Interviewer: The feature that stands out on this target is a phenylalanine exposed on a surface loop, with a second one close by on the same loop. The target is ribose-5-phosphate isomerase B from bacteria, and the binder is a 67-residue minibinder built mainly from two helices. Here are the two starting sequences.
Target: MSAEGQQSQLRVSLGSDHAGFPLKNIVKEHLEKKGYQVLDFGTFSDESTDYPLYCAPAAQAVVDGSSDLGIVFGGSGQGEQIVANKVKGVRAALCFNELSARLARQHNNANVLALGARLLGVELALSIVDAFLGASFEGGRHQRRLDQISELEQGNTLTPPTR
Starting binder: GLLKKTLENIEQQFETLELYLQIMKNAFKKGDKEKFKRYFKFFIPFAKPFVKYIKKKIKELKKEAKR

Predicted starting complex, target first:
Amino acid sequence: MSAEGQQSQLRVSLGSDHAGFPLKNIVKEHLEKKGYQVLDFGTFSDESTDYPLYCAPAAQAVVDGSSDLGIVFGGSGQGEQIVANKVKGVRAALCFNELSARLARQHNNANVLALGARLLGVELALSIVDAFLGASFEGGRHQRRLDQISELEQGNTLTPPTR
Amino acid sequence: GLLKKTLENIEQQFETLELYLQIMKNAFKKGDKEKFKRYFKFFIPFAKPFVKYIKKKIKELKKEAKR
Repeated sequence: MSAEGQQSQLRVSLGSDHAGFPLKNIVKEHLEKKGYQVLDFGTFSDESTDYPLYCAPAAQAVVDGSSDLGIVFGGSGQGEQIVANKVKGVRAALCFNELSARLARQHNNANVLALGARLLGVELALSIVDAFLGASFEGGRHQRRLDQISELEQGNTLTPPTR
Repeated sequence: GLLKKTLENIEQQFETLELYLQIMKNAFKKGDKEKFKRYFKFFIPFAKPFVKYIKKKIKELKKEAKR
């Protein structure tokens, strides 16, 4: 009774433009089957849309605590990654394979994954999603570098570590 | 078919509507005025086209049922 899937407690926000919409739905079904809670911000058809309208809320949900991680989808994924990275506190990684997704989590504590639906087959995209969600941040020296990114984001001067 | 795809699309859009409302309701309960305003601004561009879409689809379904 208490044994729900341990990985099923994560909340994953989704956002896409029209080109990413079919892959978003496939990923949504995949995540639901695995027990993740999905927060789907759209879009909902293949009619041309302005991707910031759908990807910005998905990215924002991560940093305001409505979701734990986010995934944004586009044709190449480039615009969606750019939009997500304009949201303070988002670290969006555009990934092309399992290794890039795993390292984005482990080394960079990426909190949003970006996918290019026109660049990836479905099986590869699902493999990337699983690698991203299944990895965790390693901390250590990587945290210091994330702190530097945060300082830059706040407009502060970066300071080398004290010797 | 077309009817099934239309109903699934409508269901997905209702899920997103509920998602926006839940986020805004929670922000209101916590007194987080900035979060409420932020999601209200995201919500408006979604909600207006959705109502228009529903009205259009109801008309199309009524025409199909008449044959």

Designer: The loop phenylalanines are the target's F44 and F41. The binder's helix 1 runs along both, while helix 2 also reaches the target helix that carries L53, A56, P57, Q60 and D64. Every structure and every binding effect we discuss is computed, not measured in a laboratory.

Interviewer: Take Y39D first, on helix 2. Is it a favourable change for binding the target?

Designer: In the starting design, Y39 lies against the target's F41, Q60 and D64, and its side chain hydrogen-bonds to D64 and to the backbone of A61. The mutation is predicted to be unfavourable, by a large margin, so the starting design remains the best design so far. The model gives D39 no reliable placement. Probably a short, negative side chain cannot replace a large aromatic one here, least of all near the negative D64.

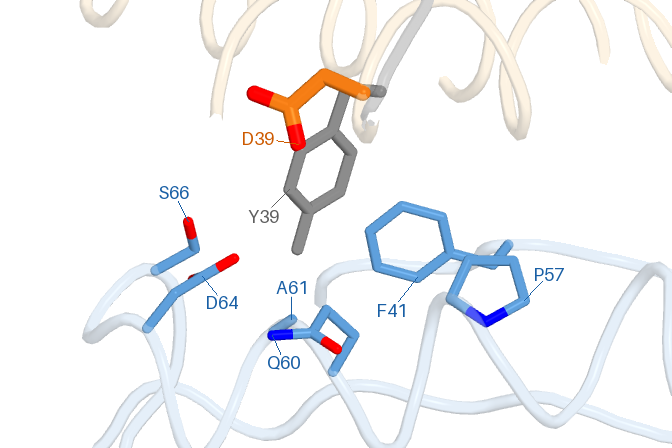
Y39D laid onto the earlier design's pose, with the old side chain gray, the new one orange and the target's F41, P57, Q60, A61, D64 and S66 blue. In every panel, a dashed line is a polar contact in that particular model; some don't hold up in repeat predictions, and the text doesn't count them.

Interviewer: How does binding shift, if at all, with the F42Y variant?

Designer: F42, also on helix 2, sits against the target's A56, P57 and Q60. Predicted binding shifts downward, and F42 stays. Y42 keeps only P57. Nearby, the binder's R38 gains a salt bridge with D64, but Y39 loses Q60. The added hydroxyl may fit poorly in this largely nonpolar spot.

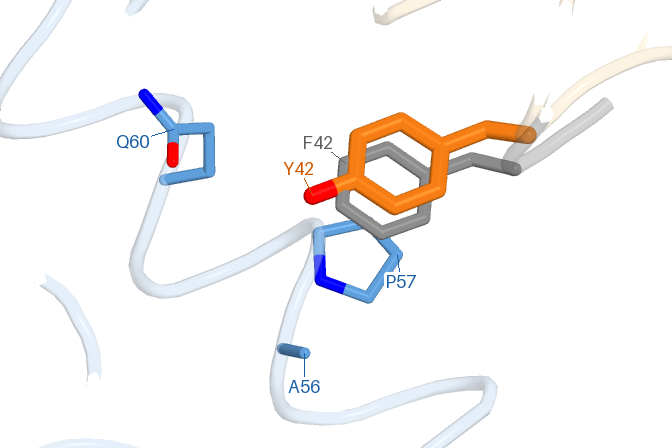
F42Y beside the target's A56, P57 and Q60.

Interviewer: Compared with the best design so far, does E15N improve binding?

Designer: E15 is on helix 1 and forms a salt bridge with the target's K28. Predicted binding is on a par, so the mutation is not carried forward. N15 makes no lasting contact with the target, although the binder's P45 now meets L53. The salt bridge probably contributes little overall, as exposed charge pairs often do.

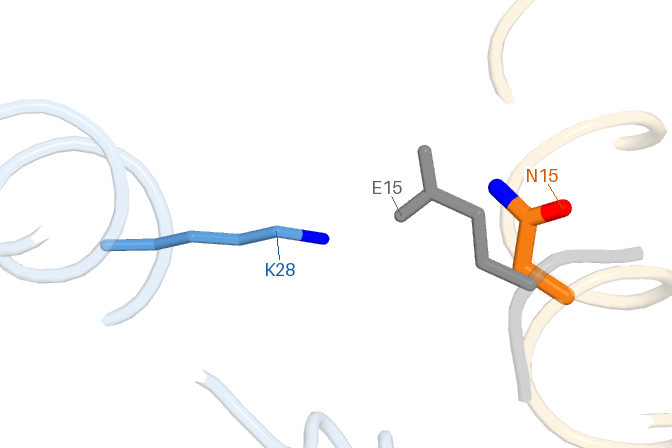
E15N near the target's K28.

Interviewer: P49V, on helix 2: gain, loss or no change?

Designer: P49 has no lasting contact with the target. The prediction is a gain, and V49 joins the best design so far. V49 rests against F44. On helix 1, N9 now touches S45, Q12 hydrogen-bonds to N25 and L19 reaches D40, while N9 gives up its hydrogen bond to the backbone of F44 and T16 leaves that ring. A likely reason is that valine offers F44 a nonpolar surface and suits a helix better than proline.

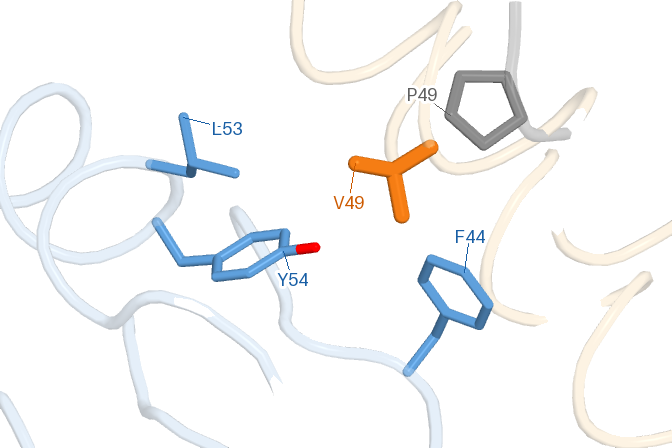
P49V near the target's F44, L53 and Y54.

Interviewer: With V49 in place, Y39D comes up again. Is it favourable now?

Designer: Y39 still has its contacts with F41, Q60 and D64 and its hydrogen bonds to D64 and the backbone of A61. The mutation is again predicted to be unfavourable, though less drastically than before, and Y39 stays. This time D39 is placed, close to D64. The two negative charges should repel each other. The binder's K35 also loses its salt bridge with D64, N9 loses S45, and Q12 loses N25.

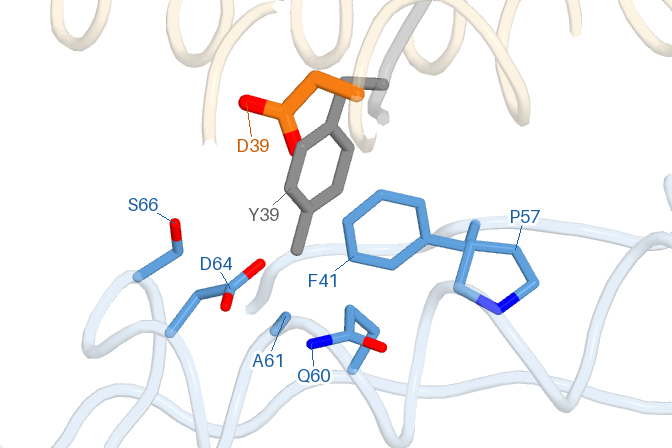
Y39D in the V49 design, with the target's F41, P57, Q60, A61, D64 and S66.

Interviewer: What does K57H do to binding?

Designer: K57 is near the far end of helix 2, in a salt bridge with the target's E47. Predicted binding shifts downward, so the lysine is kept. H57 still hydrogen-bonds to E47, but L19 loses its contact with D40. Histidine is mostly uncharged at neutral pH, so it probably answers the negative E47 less well than lysine.

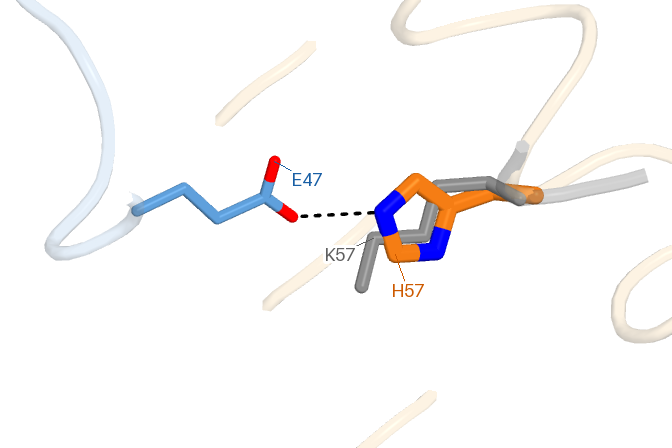
K57H facing the target's E47.

Interviewer: Does R38S improve on the best design so far?

Designer: R38, on helix 2, lies along the target's Q60 and makes a salt bridge with D64. Predicted binding is on a par, and the arginine is retained. S38 is too short to keep either contact. The loss may be tolerated because K35 and Y39 also engage D64.

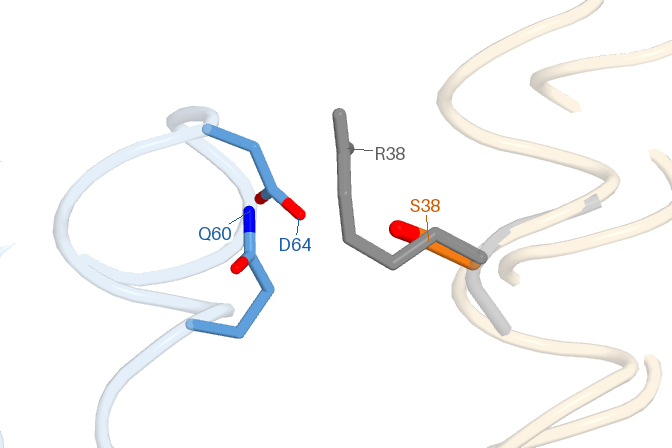
R38S near the target's Q60 and D64.

Interviewer: F42V: gain, loss or no change?

Designer: F42 covers the target's A56, P57 and Q60. The prediction is a loss, and a large one, so F42 stays. V42 has no lasting contact with the target. Y39 loses F41 and its hydrogen bond to the backbone of A61, and P45 loses L53, although F46 picks up L53. Valine is probably too small to fill the space left by the ring.

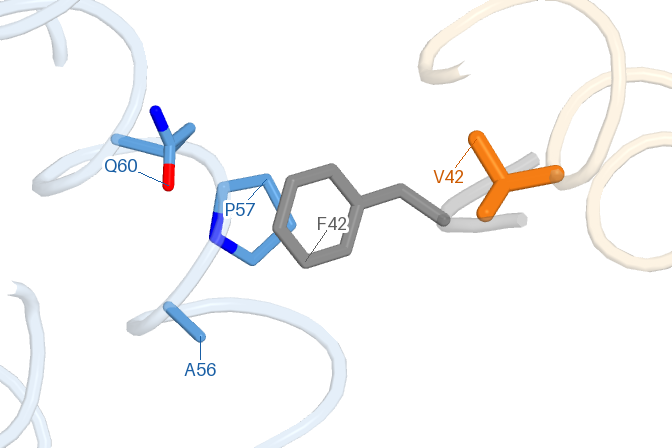
F42V beside the target's A56, P57 and Q60.

Interviewer: Is P45G, on helix 2, a favourable change?

Designer: P45 touches the target's L53. The mutation is predicted to be unfavourable, and the proline is kept. G45 reaches nothing on the target. N9 loses S45 and F42 loses A56, while Y20 gains P57. Glycine has no side chain to offer L53, and it may also loosen the helix.

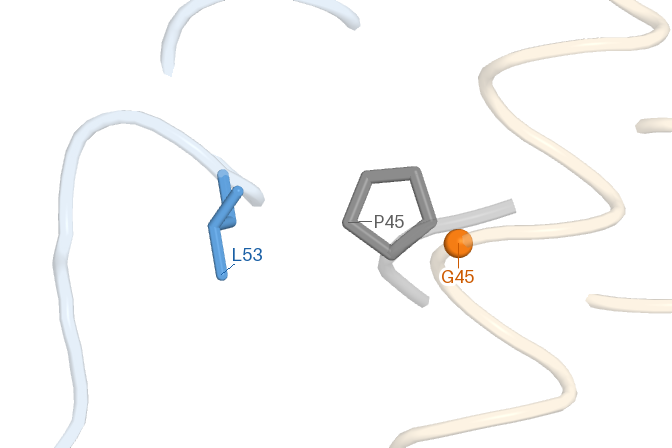
P45G near the target's L53.

Interviewer: How does binding shift if the newly adopted valine is enlarged, as V49L?

Designer: V49 rests against F44. Predicted binding doesn't shift, so V49 stays. L49 leaves F44 and only grazes L53 and Y54. N9 regains its hydrogen bond to the backbone of F44 and T16 touches that ring again, while N9 loses S45, Q12 loses N25 and L19 loses D40. These exchanges seem to balance, and both side chains are nonpolar.

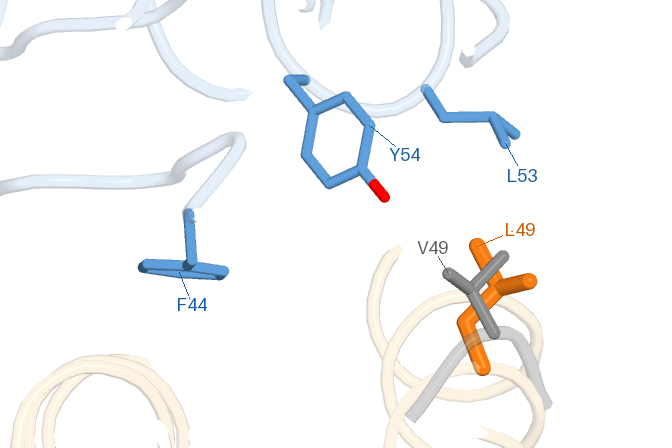
V49L near the target's F44, L53 and Y54.

Interviewer: T16F puts another aromatic on helix 1. Does it bind better than the best design so far?

Designer: T16 touches F41, and its side chain hydrogen-bonds to the backbone of D40. Predicted binding declines sharply, and threonine stays. The model finds no dependable position for F16. The ring is probably too bulky for the space, and it cannot make threonine's hydrogen bond.

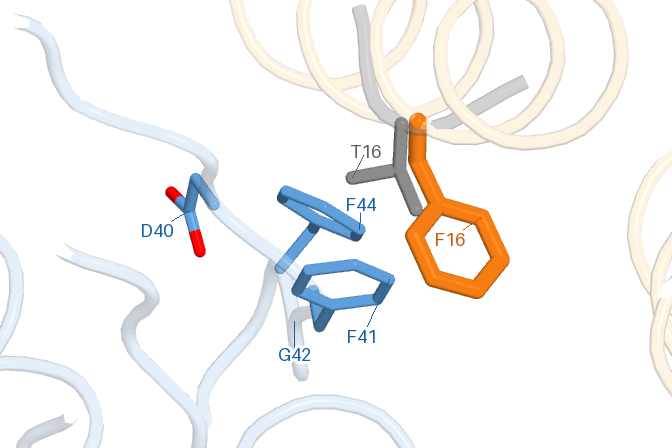
T16F near the target's D40, F41, G42 and F44.

Interviewer: Q12R, also on helix 1: gain, loss or no change?

Designer: Q12 lies against the target's F21 and hydrogen-bonds to N25. The prediction is a gain, so R12 joins V49 in the best design so far. R12 gives up N25 but touches both F21 and F44. Its longer, positively charged side chain probably suits the faces of two aromatic rings.

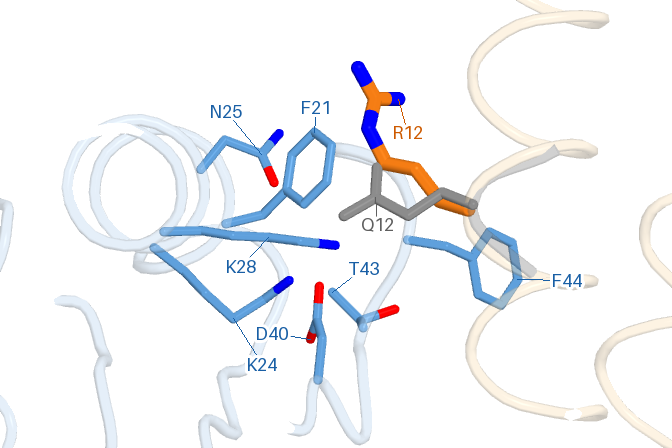
Q12R among the target's F21, K24, N25, K28, D40, T43 and F44.

Interviewer: Is K66R, close to the end of the chain, favourable?

Designer: K66 has no lasting contact with the target. The mutation is predicted to be neutral, and lysine is kept. R66 has no contact either. With the same charge and no partner within reach, little change is to be expected.

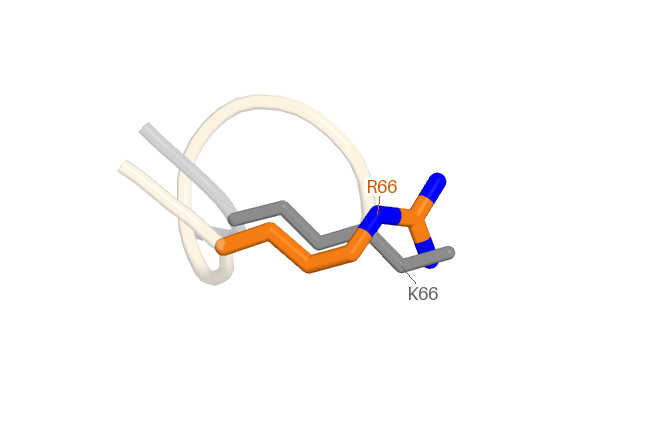
K66R, with no target residue close enough to be drawn.

Interviewer: How does binding shift when P45 becomes a glutamate, P45E?

Designer: P45 makes only slight contact with L53 in this design. Predicted binding shifts far downward, and proline stays. E45 has no lasting contact with the target. K5 loses a salt bridge with D46, N9 loses S45 and F42 loses A56, while T16 gains F44. A negative charge is probably unwelcome beside the nonpolar L53.

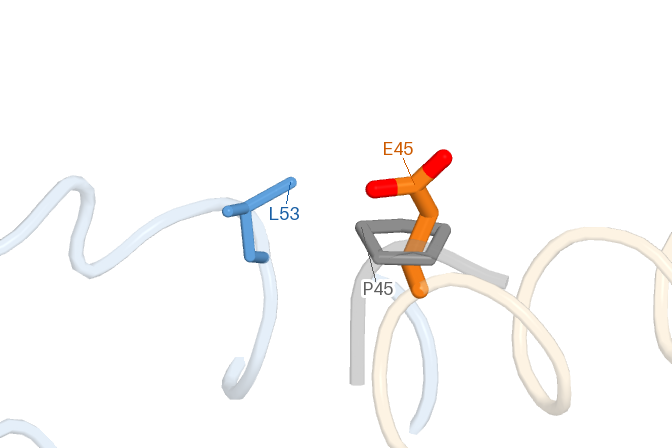
P45E near the target's L53.

Interviewer: F42I is a little larger than the valine tried earlier. Does it improve binding?

Designer: F42 still covers A56, P57 and Q60. Predicted binding declines by a wide margin, so F42 stays. I42 has only a faint contact with P57. Y39 loses its hydrogen bond to the backbone of A61, and V49 loses F44. Like valine, isoleucine is probably too short to cover what phenylalanine covers.

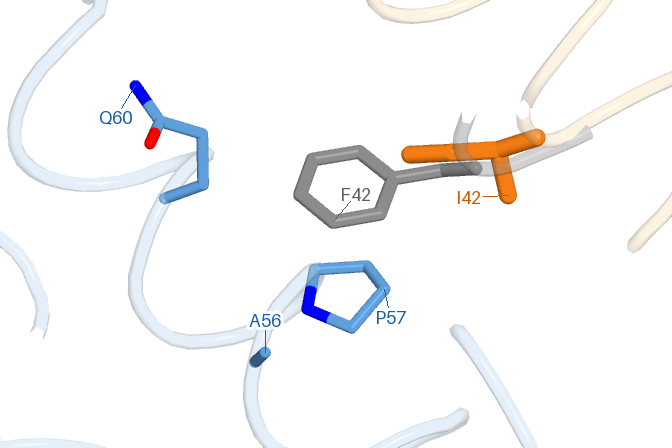
F42I beside the target's A56, P57 and Q60.

Interviewer: Y53F removes a single hydroxyl on helix 2. Gain, loss or no change?

Designer: Y53 lies against the target's F44 and E47. The prediction is a loss, and tyrosine stays. F53 holds neither contact. K5 loses D46, N9 loses S45 and F46 loses Y54, though T16 gains F44. The hydroxyl probably helps the ring settle beside the charged E47.

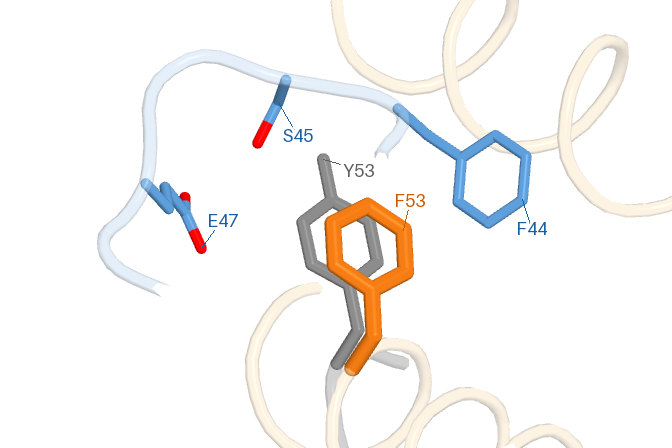
Y53F near the target's F44, S45 and E47.

Interviewer: F42Y returns, now with V49 and R12 present. Is it favourable here?

Designer: F42 has the same three neighbours, A56, P57 and Q60. The mutation is now predicted to be neutral, and F42 is kept. Y42 holds all three contacts, unlike in the starting design. The ring's coverage probably matters more than the hydroxyl.

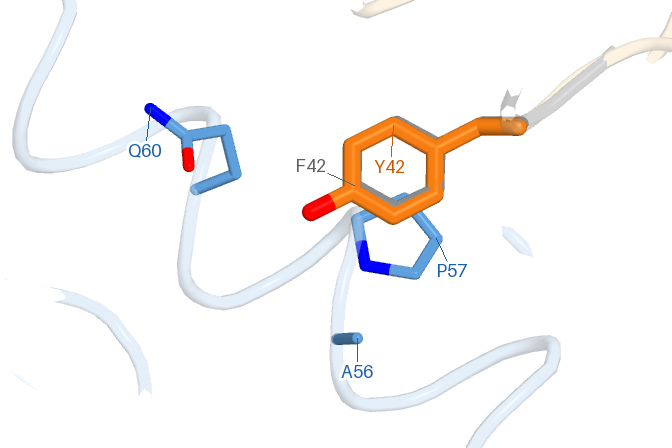
F42Y in the design carrying V49 and R12, beside the target's A56, P57 and Q60.

Interviewer: What happens to binding with Q13A, on helix 1?

Designer: Q13 lies against F44. Predicted binding shifts strongly upward, and A13 joins V49 and R12 in the best design so far. A13 still touches F44, and the binder's F50 now reaches that ring too. The small, nonpolar alanine probably makes room for F50 and avoids burying a polar group.

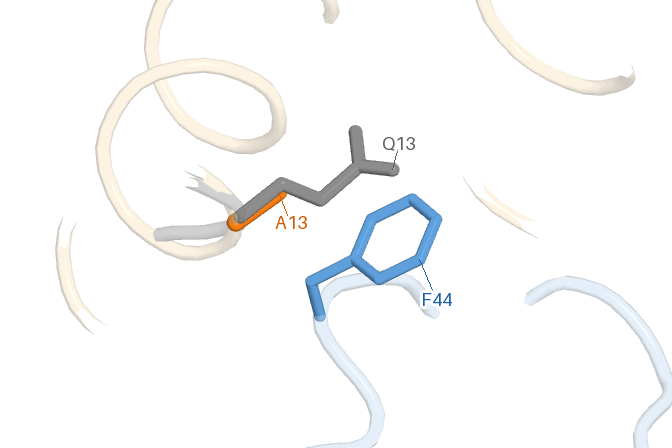
Q13A against the target's F44.

Interviewer: Against that design, does F42M improve binding?

Designer: F42 covers A56, P57 and Q60 once more. Predicted binding is on a par, so phenylalanine stays. M42 keeps P57 and Q60 but not A56, and P45 loses L53. Methionine is long and nonpolar, which probably lets it cover most of the same surface.

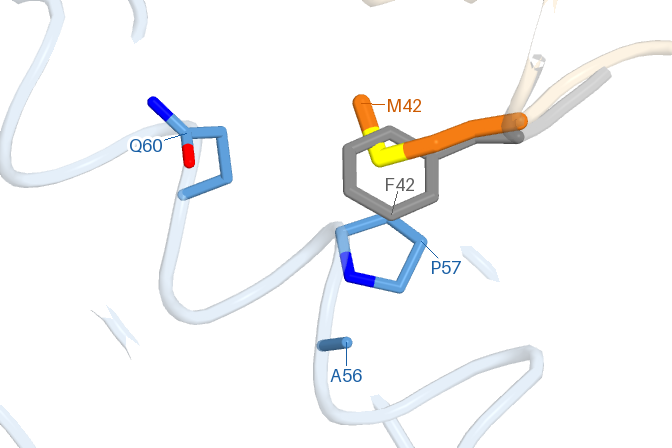
F42M beside the target's A56, P57 and Q60.

Interviewer: Which design stands at the end?

Designer: The one carrying P49V, Q12R and Q13A. It is predicted to bind far better than the starting design, and its modelled interface is a confident one.
Final binder: GLLKKTLENIERAFETLELYLQIMKNAFKKGDKEKFKRYFKFFIPFAKVFVKYIKKKIKELKKEAKR

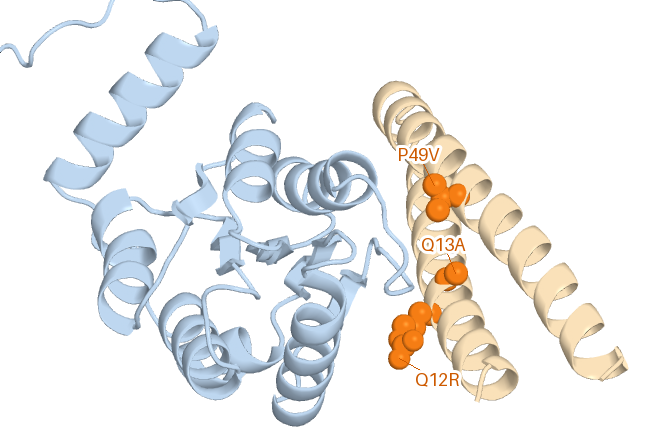
The whole final complex, target pale blue and binder pale orange, with the changed side chains at positions 12, 13 and 49 as orange spheres.

Interviewer: So what does this target want from a binder?

Designer: The predictions favor close nonpolar and aromatic cover over F44. Position 13 does best small, as alanine; position 49 accepts valine or leucine, both nonpolar; and position 12 favors arginine over glutamine. Position 53 favors tyrosine over phenylalanine.

On the target's helix, position 42 needs a long or broad side chain. Phenylalanine and methionine serve, tyrosine depends on the surrounding design, and valine and isoleucine fall far short. Position 45 favors proline over glycine and, above all, over glutamate.

Polar partners matter in places. Y39 serves F41, A61 and D64 together, and aspartate fails there twice. T16 should stay small enough to fit and able to hydrogen-bond to the backbone of D40. Lysine at 57 suits E47 better than histidine. Positions 15, 38 and 66 look tolerant of the one change tried at each.

What to avoid, then, is negative charge near D64 or L53, excess bulk at 16 and a short side chain at 42. The contacts often shift together, so the reasons remain inferences, and whether any of these designs really binds is unknown.